Minibinder variants against the outer membrane lipoprotein Blc

The starting design was a helical minibinder of 64 residues that sat with its second and third helices against aromatic loops of the outer membrane lipoprotein Blc. All structures and outcomes described here came from computation, and none was measured in a lab.

Target sequence: MKNRYIIPILIGAGIGFALYSCGGGIPKNAKAVTNFDSAKYLGKWYEIARLDYKWERDLDNVTAEYSLNEDKTIKVDNKGYNVKKDKWEQSVGKARFVKKDNIGMLKVSFFGPFYSGYNVVAIDPDYKYALVAGESLKYMWILSREKTIPESIKADFLIKAQEIGYNVTDLVWVKHDKAN

Starting binder sequence: GVEEILARARRYLLENAERMDGLELMRYAHQVAAQLQREGLSKAEAKRRFSAVARDAIEELASQ

The predicted pose of the binder on its target:
């Protein structure tokens, strides 16, 4: 299977335009929110929880900051504190909408021709708390404008994640104890 | 050196990339970029050199 963004999954397509298949960037049972307002989504988010299969990162105090580039792509500025190396780490990437910009289905690249799915599957009306599904059940994030998240919102997001198929017991709950 | 690292990276992608997801590929890319930086390339040069090799490998795989 092959895709021009990620090596195409074996779908038989030899043409670059068919490389991004409809199923390659979002879990089967996940649905990106509609009426998504990308301008409201910009700014700083704290990572409350993550599932990053095989990534095994030693990061806490993780943040993502989103801003609009001149070409209408979204700059992704991720920072985290590496507790083993005792230093801050930063990754800067670029996100694009997969569909129209009012559907919360995006793809993000931090390196060259490679992309990964980034799908907002739940968000509150004030854009303060977000549940994000990665390209598969290997990856998800819970994001908040604050270093904490109300217990009722957290509970709703965990139920939604379980309905999508995530193993929520594997989530890493991120410590936020620095002044970032 | 640099050309040896890039040649190994190209071979690895041709052999393995079809079974890797996007985040796994990006993690690999950062590992190669770190190797290139240890050989004296700047971060920007390492990213540029690896990205060119990766794009070429992906295009070759897509043409199969």
């Amino acid at each position: 299977m092959k895709n021009r963004y990620i090596i195409p999954i074996l779908i038989g397509a030899g043409i670059g335009f068919a490389l991004y298949s409809c199923g390659g960037g979002i879990p089967k049972n996940a649905k990106a929110v509609t009426n998504f307002d990308s301008a409201k989504y910009l700014g700083k988010w704290y990572e409350i929880a993550r599932l990053d299969y095989k990534w095994e990162r030693d990061l806490d105090n993780v943040t993502a900051e989103y801003s609009l580039n001149e070409d209408k792509t979204i700059k992704v500025d991720n920072k985290g504190y590496n507790v083993k190396k005792d230093k801050w780490e930063q990754s800067v990437g670029k996100a694009r909408f997969v569909k129209k910009d009012n559907i919360g289905m995006l793809k993000v690249s931090f390196f060259g021709p490679f992309y990964s799915g980034y799908n907002v599957v739940a968000i509150d009306p004030d854009y303060k708390y977000a549940l994000v599904a990665g390209e598969s059940l290997k990856y998800m994030w819970i994001l908040s404008r604050e270093k904490t998240i109300p217990e009722s919102i957290k509970a709703d997001f965990l139920i939604k994640a379980q309905e999508i198929g995530y193993n929520v017991t594997d989530l890493v709950w991120v410590k936020h104890d620095k002044a970032n | 050196g640099v050309e040896e690292i890039l040649a190994r990276a190209r071979r690895y992608l041709l052999e393995n990339a079809e079974r890797m997801d996007g985040l796994e590929l990006m993690r690999y890319a950062h590992q190669v970029a770190a190797q290139l930086q240890r050989e004296g390339l700047s971060k920007a040069e390492a990213k540029r050199r690896f990205s060119a090799v990766a794009r070429d490998a992906i295009e070759e795989l897509a043409s199969q």

The binder's L25, M26, A29, H30 and A33 in helix 2, with K47, F50, A54 and I58 in helix 3, gathered around the target loop running from F110 to Y115. Binder L23 lay against target W55, S116 and Y139. Nearby, binder D21 and E24 formed salt bridges with target K138, and the backbone of binder G22 hydrogen-bonded to target E135.

Trial 1 combined E18V, L23G and R55M, and predicted binding was reduced relative to the start. The variant could not be placed reliably on the target. Beforehand, binder E18 in the loop had no stable contact and R55 in helix 3 only grazed target P113. Removing the well-packed leucine at position 23 was therefore the likeliest cause, though it was not tested alone.

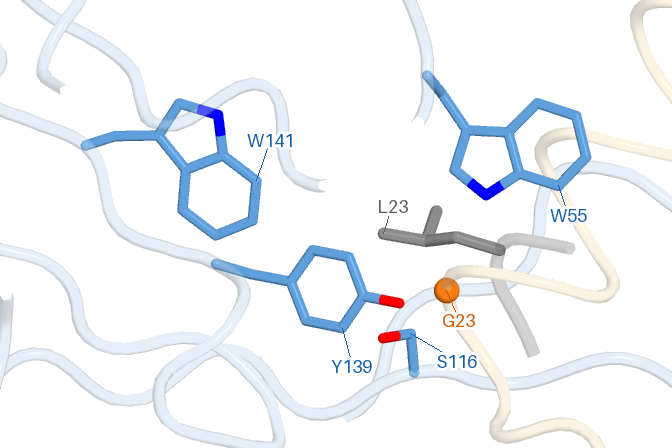
L23G beside target W55, S116, Y139 and W141, with the old side chain in gray, the new residue in orange and target residues in blue. In every panel, a dashed line is a polar contact in that particular model; a bond that most other predictions lack is treated as absent in the text.

Trial 2 made K47M in helix 3 and came out behind the start in the prediction. The lysine had rested against target F111, whereas the methionine variant had no dependable pose. Methionine is similarly long but uncharged, which suggests that the charged tip mattered here.

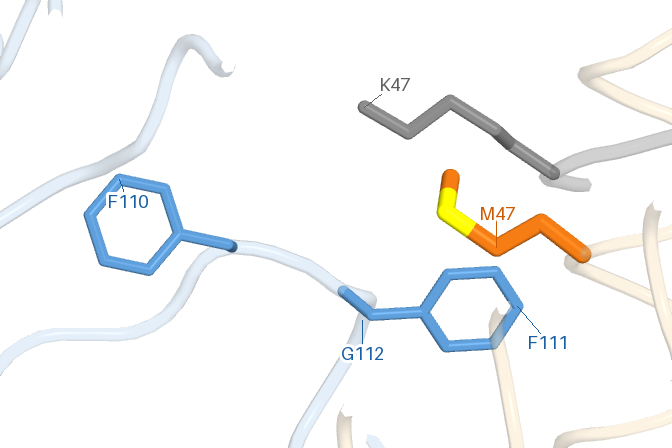
K47M with target F110, F111 and G112.

Trial 3, E18P, gave a far better predicted binder and became the running best. Where the glutamate had made no lasting contact, the proline lay against target I15 and shared a backbone-to-backbone hydrogen bond with it. Binder L23 also reached target W141. Proline restricts the backbone, so it may have held the loop before helix 2 in a shape that suited the target.

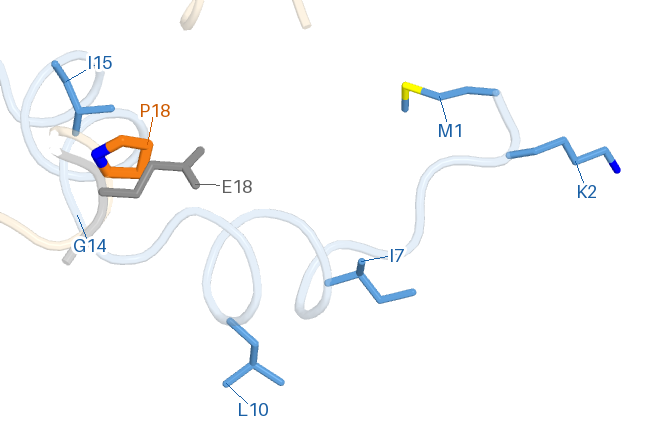
E18P with target residues including L10, G14 and I15.

Trial 4 added G22K, M26V and I58Q, and the result was far less likely to bind, by the model. No convincing pose remained. Binder G22 had bonded to target E135, binder M26 had spanned target W55 and much of the aromatic loop, and binder I58 had touched target L19, P113 and F114. Crowding at 22, a shorter reach at 26 or a polar group at 58 could each have been responsible.

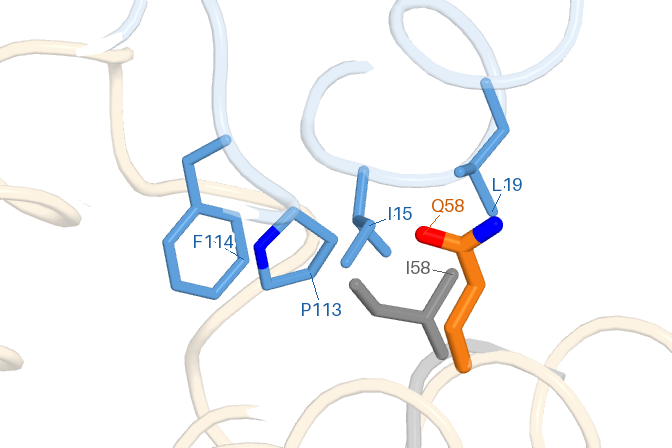
I58Q, with the variant laid onto the earlier design's pose, near target I15, L19, P113 and F114.

Trial 5 brought in L23M, K47R and I58L, and predicted binding improved. Binder M23 kept the leucine's contacts with target W55, S116 and Y139, though not W141. Binder R47 still leaned on target F111 and added a hydrogen bond to the backbone of F110, a role well suited to arginine's several donors. Binder L58 stayed on target P113 and F114 and exchanged L19 for Y20. Elsewhere, binder A62 met target F17, while P18 lost its packing against target I15. No single mutation could be credited, and all three joined E18P in the running best.

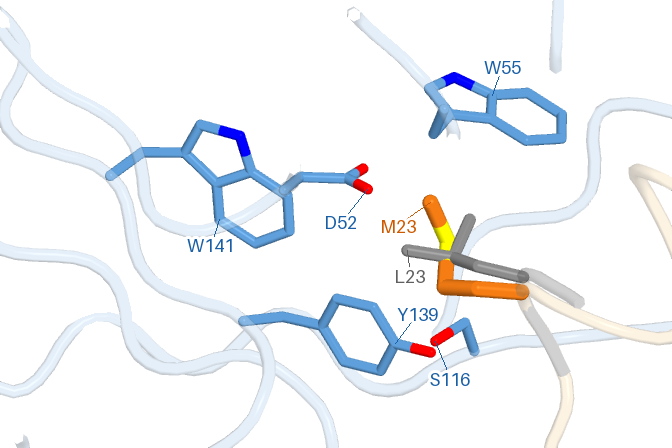
L23M with target W55, S116, Y139 and W141.

Trial 6, R47P, was far inferior by the score. Proline still touched target F111 but could not supply arginine's hydrogen bond to the F110 backbone. It also lacks the amide hydrogen that a helix relies on, so it probably strained helix 3.

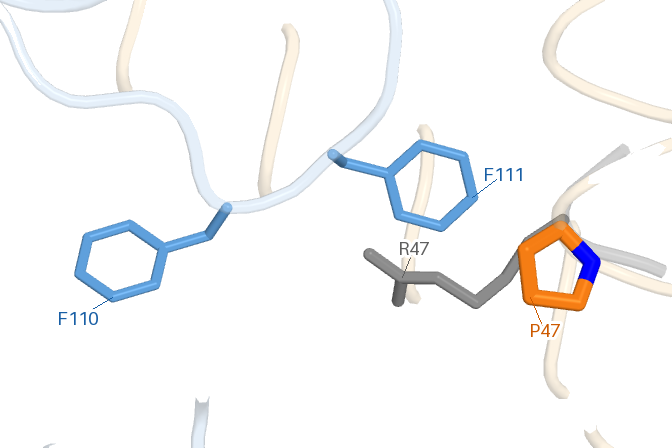
R47P with target F110 and F111.

Trial 7 placed R27Y in helix 2 and left predicted binding essentially unchanged. The arginine had lain against target K54 and W55, close to the like charges of target K54 and R57. Tyrosine removed that repulsion and also reached target Y53, but binder H30 lost target F110 and binder F50 lost target F111. Gains and losses may have cancelled, and R27 was kept.

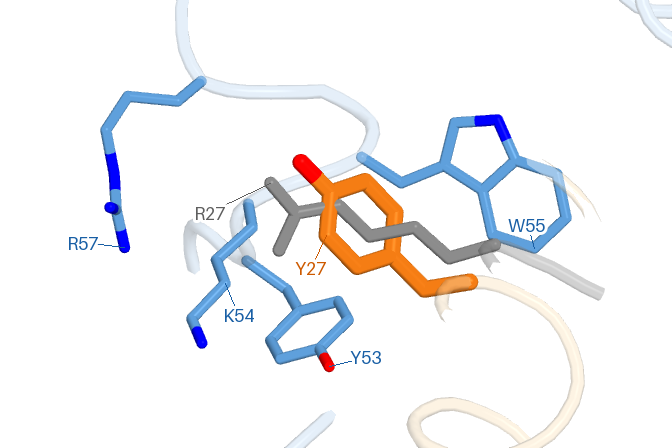
R27Y with target Y53, K54, W55 and R57.

In trial 8, H30W finished about level with the running best in the prediction and was not adopted. Tryptophan at this helix 2 position kept the histidine's contacts with target W55, F110 and F111 and added S91, while binder A62 parted from target F17. The site apparently had room for a larger ring without rewarding it.

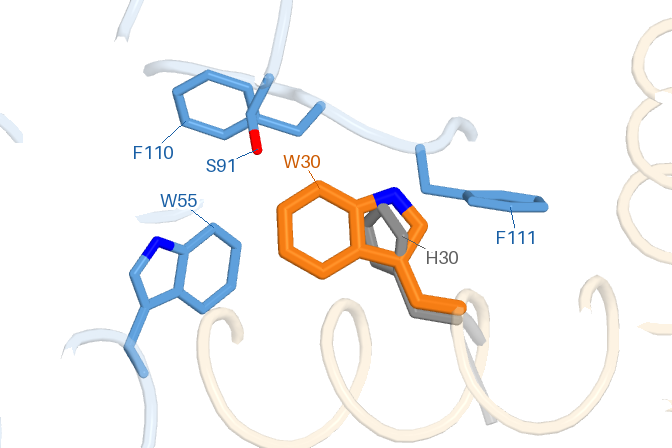
H30W with target W55, S91, F110 and F111.

Trial 9 combined M23F, M26Q and R27E in helix 2, producing a poorer predicted binder. The pose moved, and binder F23 left target W55 while gaining Y53, E135 and W141. Binder Q26 traded some of methionine's packing for hydrogen bonds to target S116 and the backbone of V108, F110 and F111. Binder E27 retained only target K54. The new bonds may not have repaid the cost of burying a polar amide among aromatic rings, but the effects of the three mutations could not be separated.

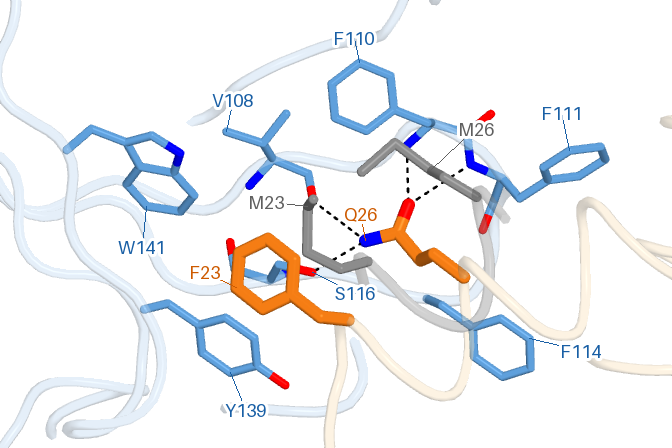
M26Q and M23F with target V108, F110, F111, F114, S116, Y139 and W141.

Trial 10, D21H, reduced predicted binding. The aspartate in the binder's loop had formed a salt bridge with target K138 and a hydrogen bond to Y139, whereas histidine merely brushed target E135. The binder shifted, and its E24 lost the other salt bridge to K138. The carboxylate thus seemed worth having despite its closeness to the acidic E135.

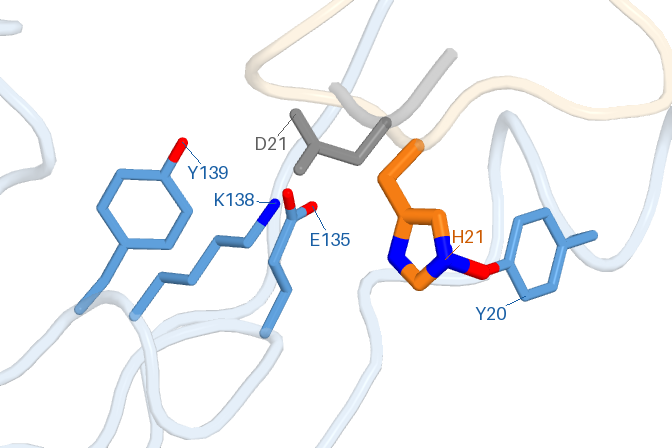
D21H with target Y20, E135, K138 and Y139.

With G22A, trial 11 came out far behind in the prediction. Glycine's backbone hydrogen bond to target E135 gave way to an alanine contact with target S116. The pose changed, and binder L13 and A29 both came off target F114. Even a methyl group appeared to be too much where the start of helix 2 approached the target.

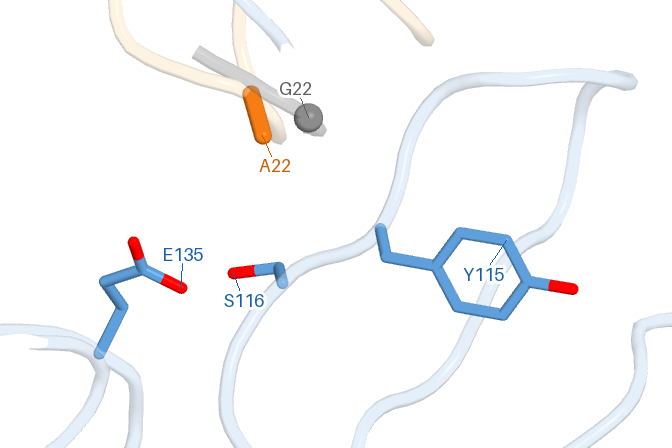
G22A with target Y115, S116 and E135.

Trial 12 introduced R55Y in helix 3 and was inferior by the score. Both side chains rested on target P113, so the contacts did not explain the difference.

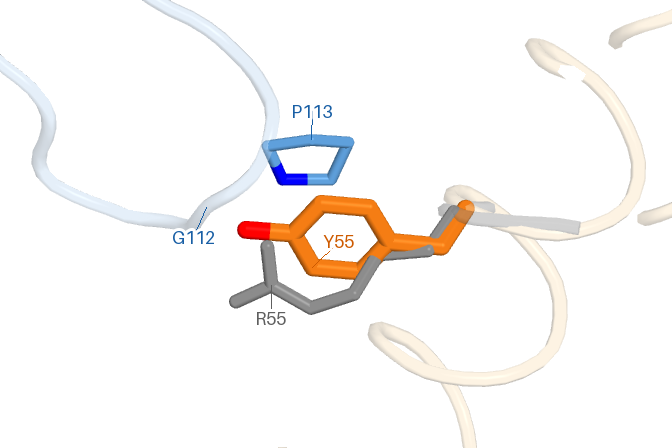
R55Y with target G112 and P113.

Trial 13, F50M, came out ahead in the prediction and was carried into the running best. The phenylalanine in helix 3 had touched target F111 and F114, and methionine touched only F111. Binder M26 gained a contact with F111, while binder A62 lost target F17. A flexible side chain may have let the two helices settle better around F111.

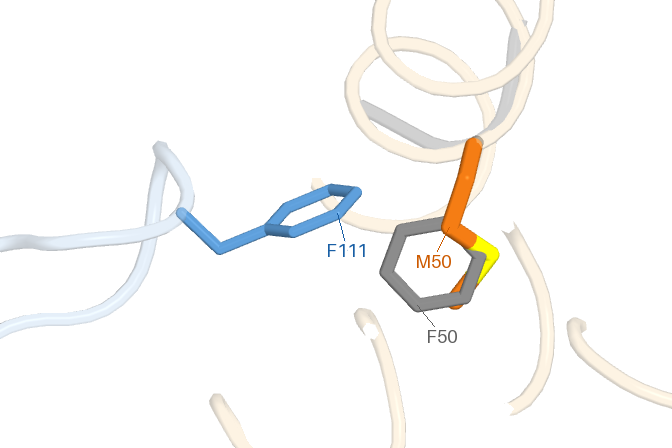
F50M beside target F111, with the old binder laid onto the new pose.

After E59A in trial 14, predicted binding was about the same, and the mutation was not kept. Neither residue at this helix 3 position engaged the target consistently. Binder M26 and H30 lost contact with target W55, at no evident cost.

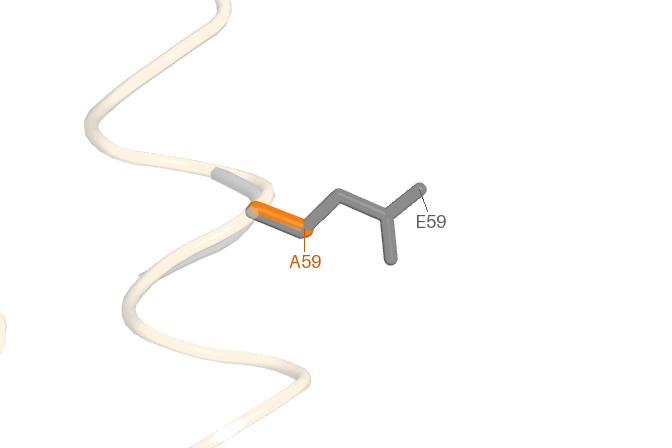
E59A, with the old binder laid onto the new pose and no target residue near enough to draw.

Trial 15 made E24D, A54G and L58F, leaving the design less likely to bind, by the model. The shorter binder D24 lost the salt bridge to target K138, and binder G54 only skimmed target P113 and F114, where alanine had packed. Binder F58 kept target F114 but gave up the leucine's contacts with F17, Y20 and P113. Each mutation removed something, so none could be singled out.

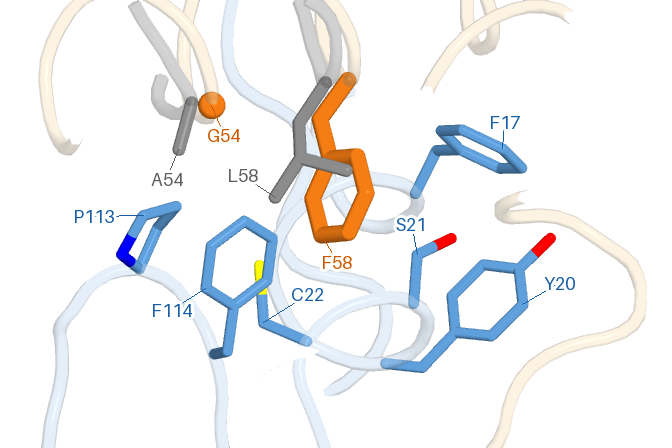
L58F and A54G with target residues including F17, Y20, P113 and F114.

The best design overall was that of trial 13, which carried E18P, L23M, K47R, F50M and I58L and was a far better predicted binder than the start.

Final binder sequence: GVEEILARARRYLLENAPRMDGMELMRYAHQVAAQLQREGLSKAEARRRMSAVARDALEELASQ

Its interface was modelled with confidence. Helices 2 and 3 enclosed target F111 and F114, binder R47 and S51 hydrogen-bonded to the backbone of target F110 and G112 respectively, and binder L58 reached target F17 and Y20.

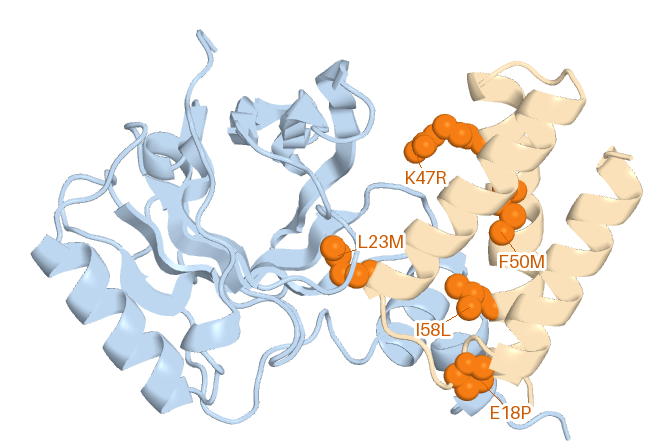
The whole final complex, with the target in pale blue, the binder in pale orange and side chains that differ from the start as orange spheres.

The predictions favored a largely nonpolar binder face around target W55, F110, F111 and F114, with methionine at binder positions 23, 26 and 50, alanine at 29, 33 and 54, and leucine at 58. Among these, only the methionine at 50 was tested alone. They also favored proline at loop position 18 and a set of polar anchors on the binder: aspartate at 21 and probably glutamate at 24 facing target K138, glycine at 22 bonding through its backbone to target E135, and a long, positively charged side chain at 47 beside target F110 and F111. The binder tolerated tyrosine at 27, tryptophan at 30 and alanine at 59 without gain. The predictions argued against adding a side chain at 22, and against histidine at 21, methionine or proline at 47 and tyrosine at 55. Less certainly, since the evidence came from combined mutations, they disfavored shrinking the packing residues or making them polar.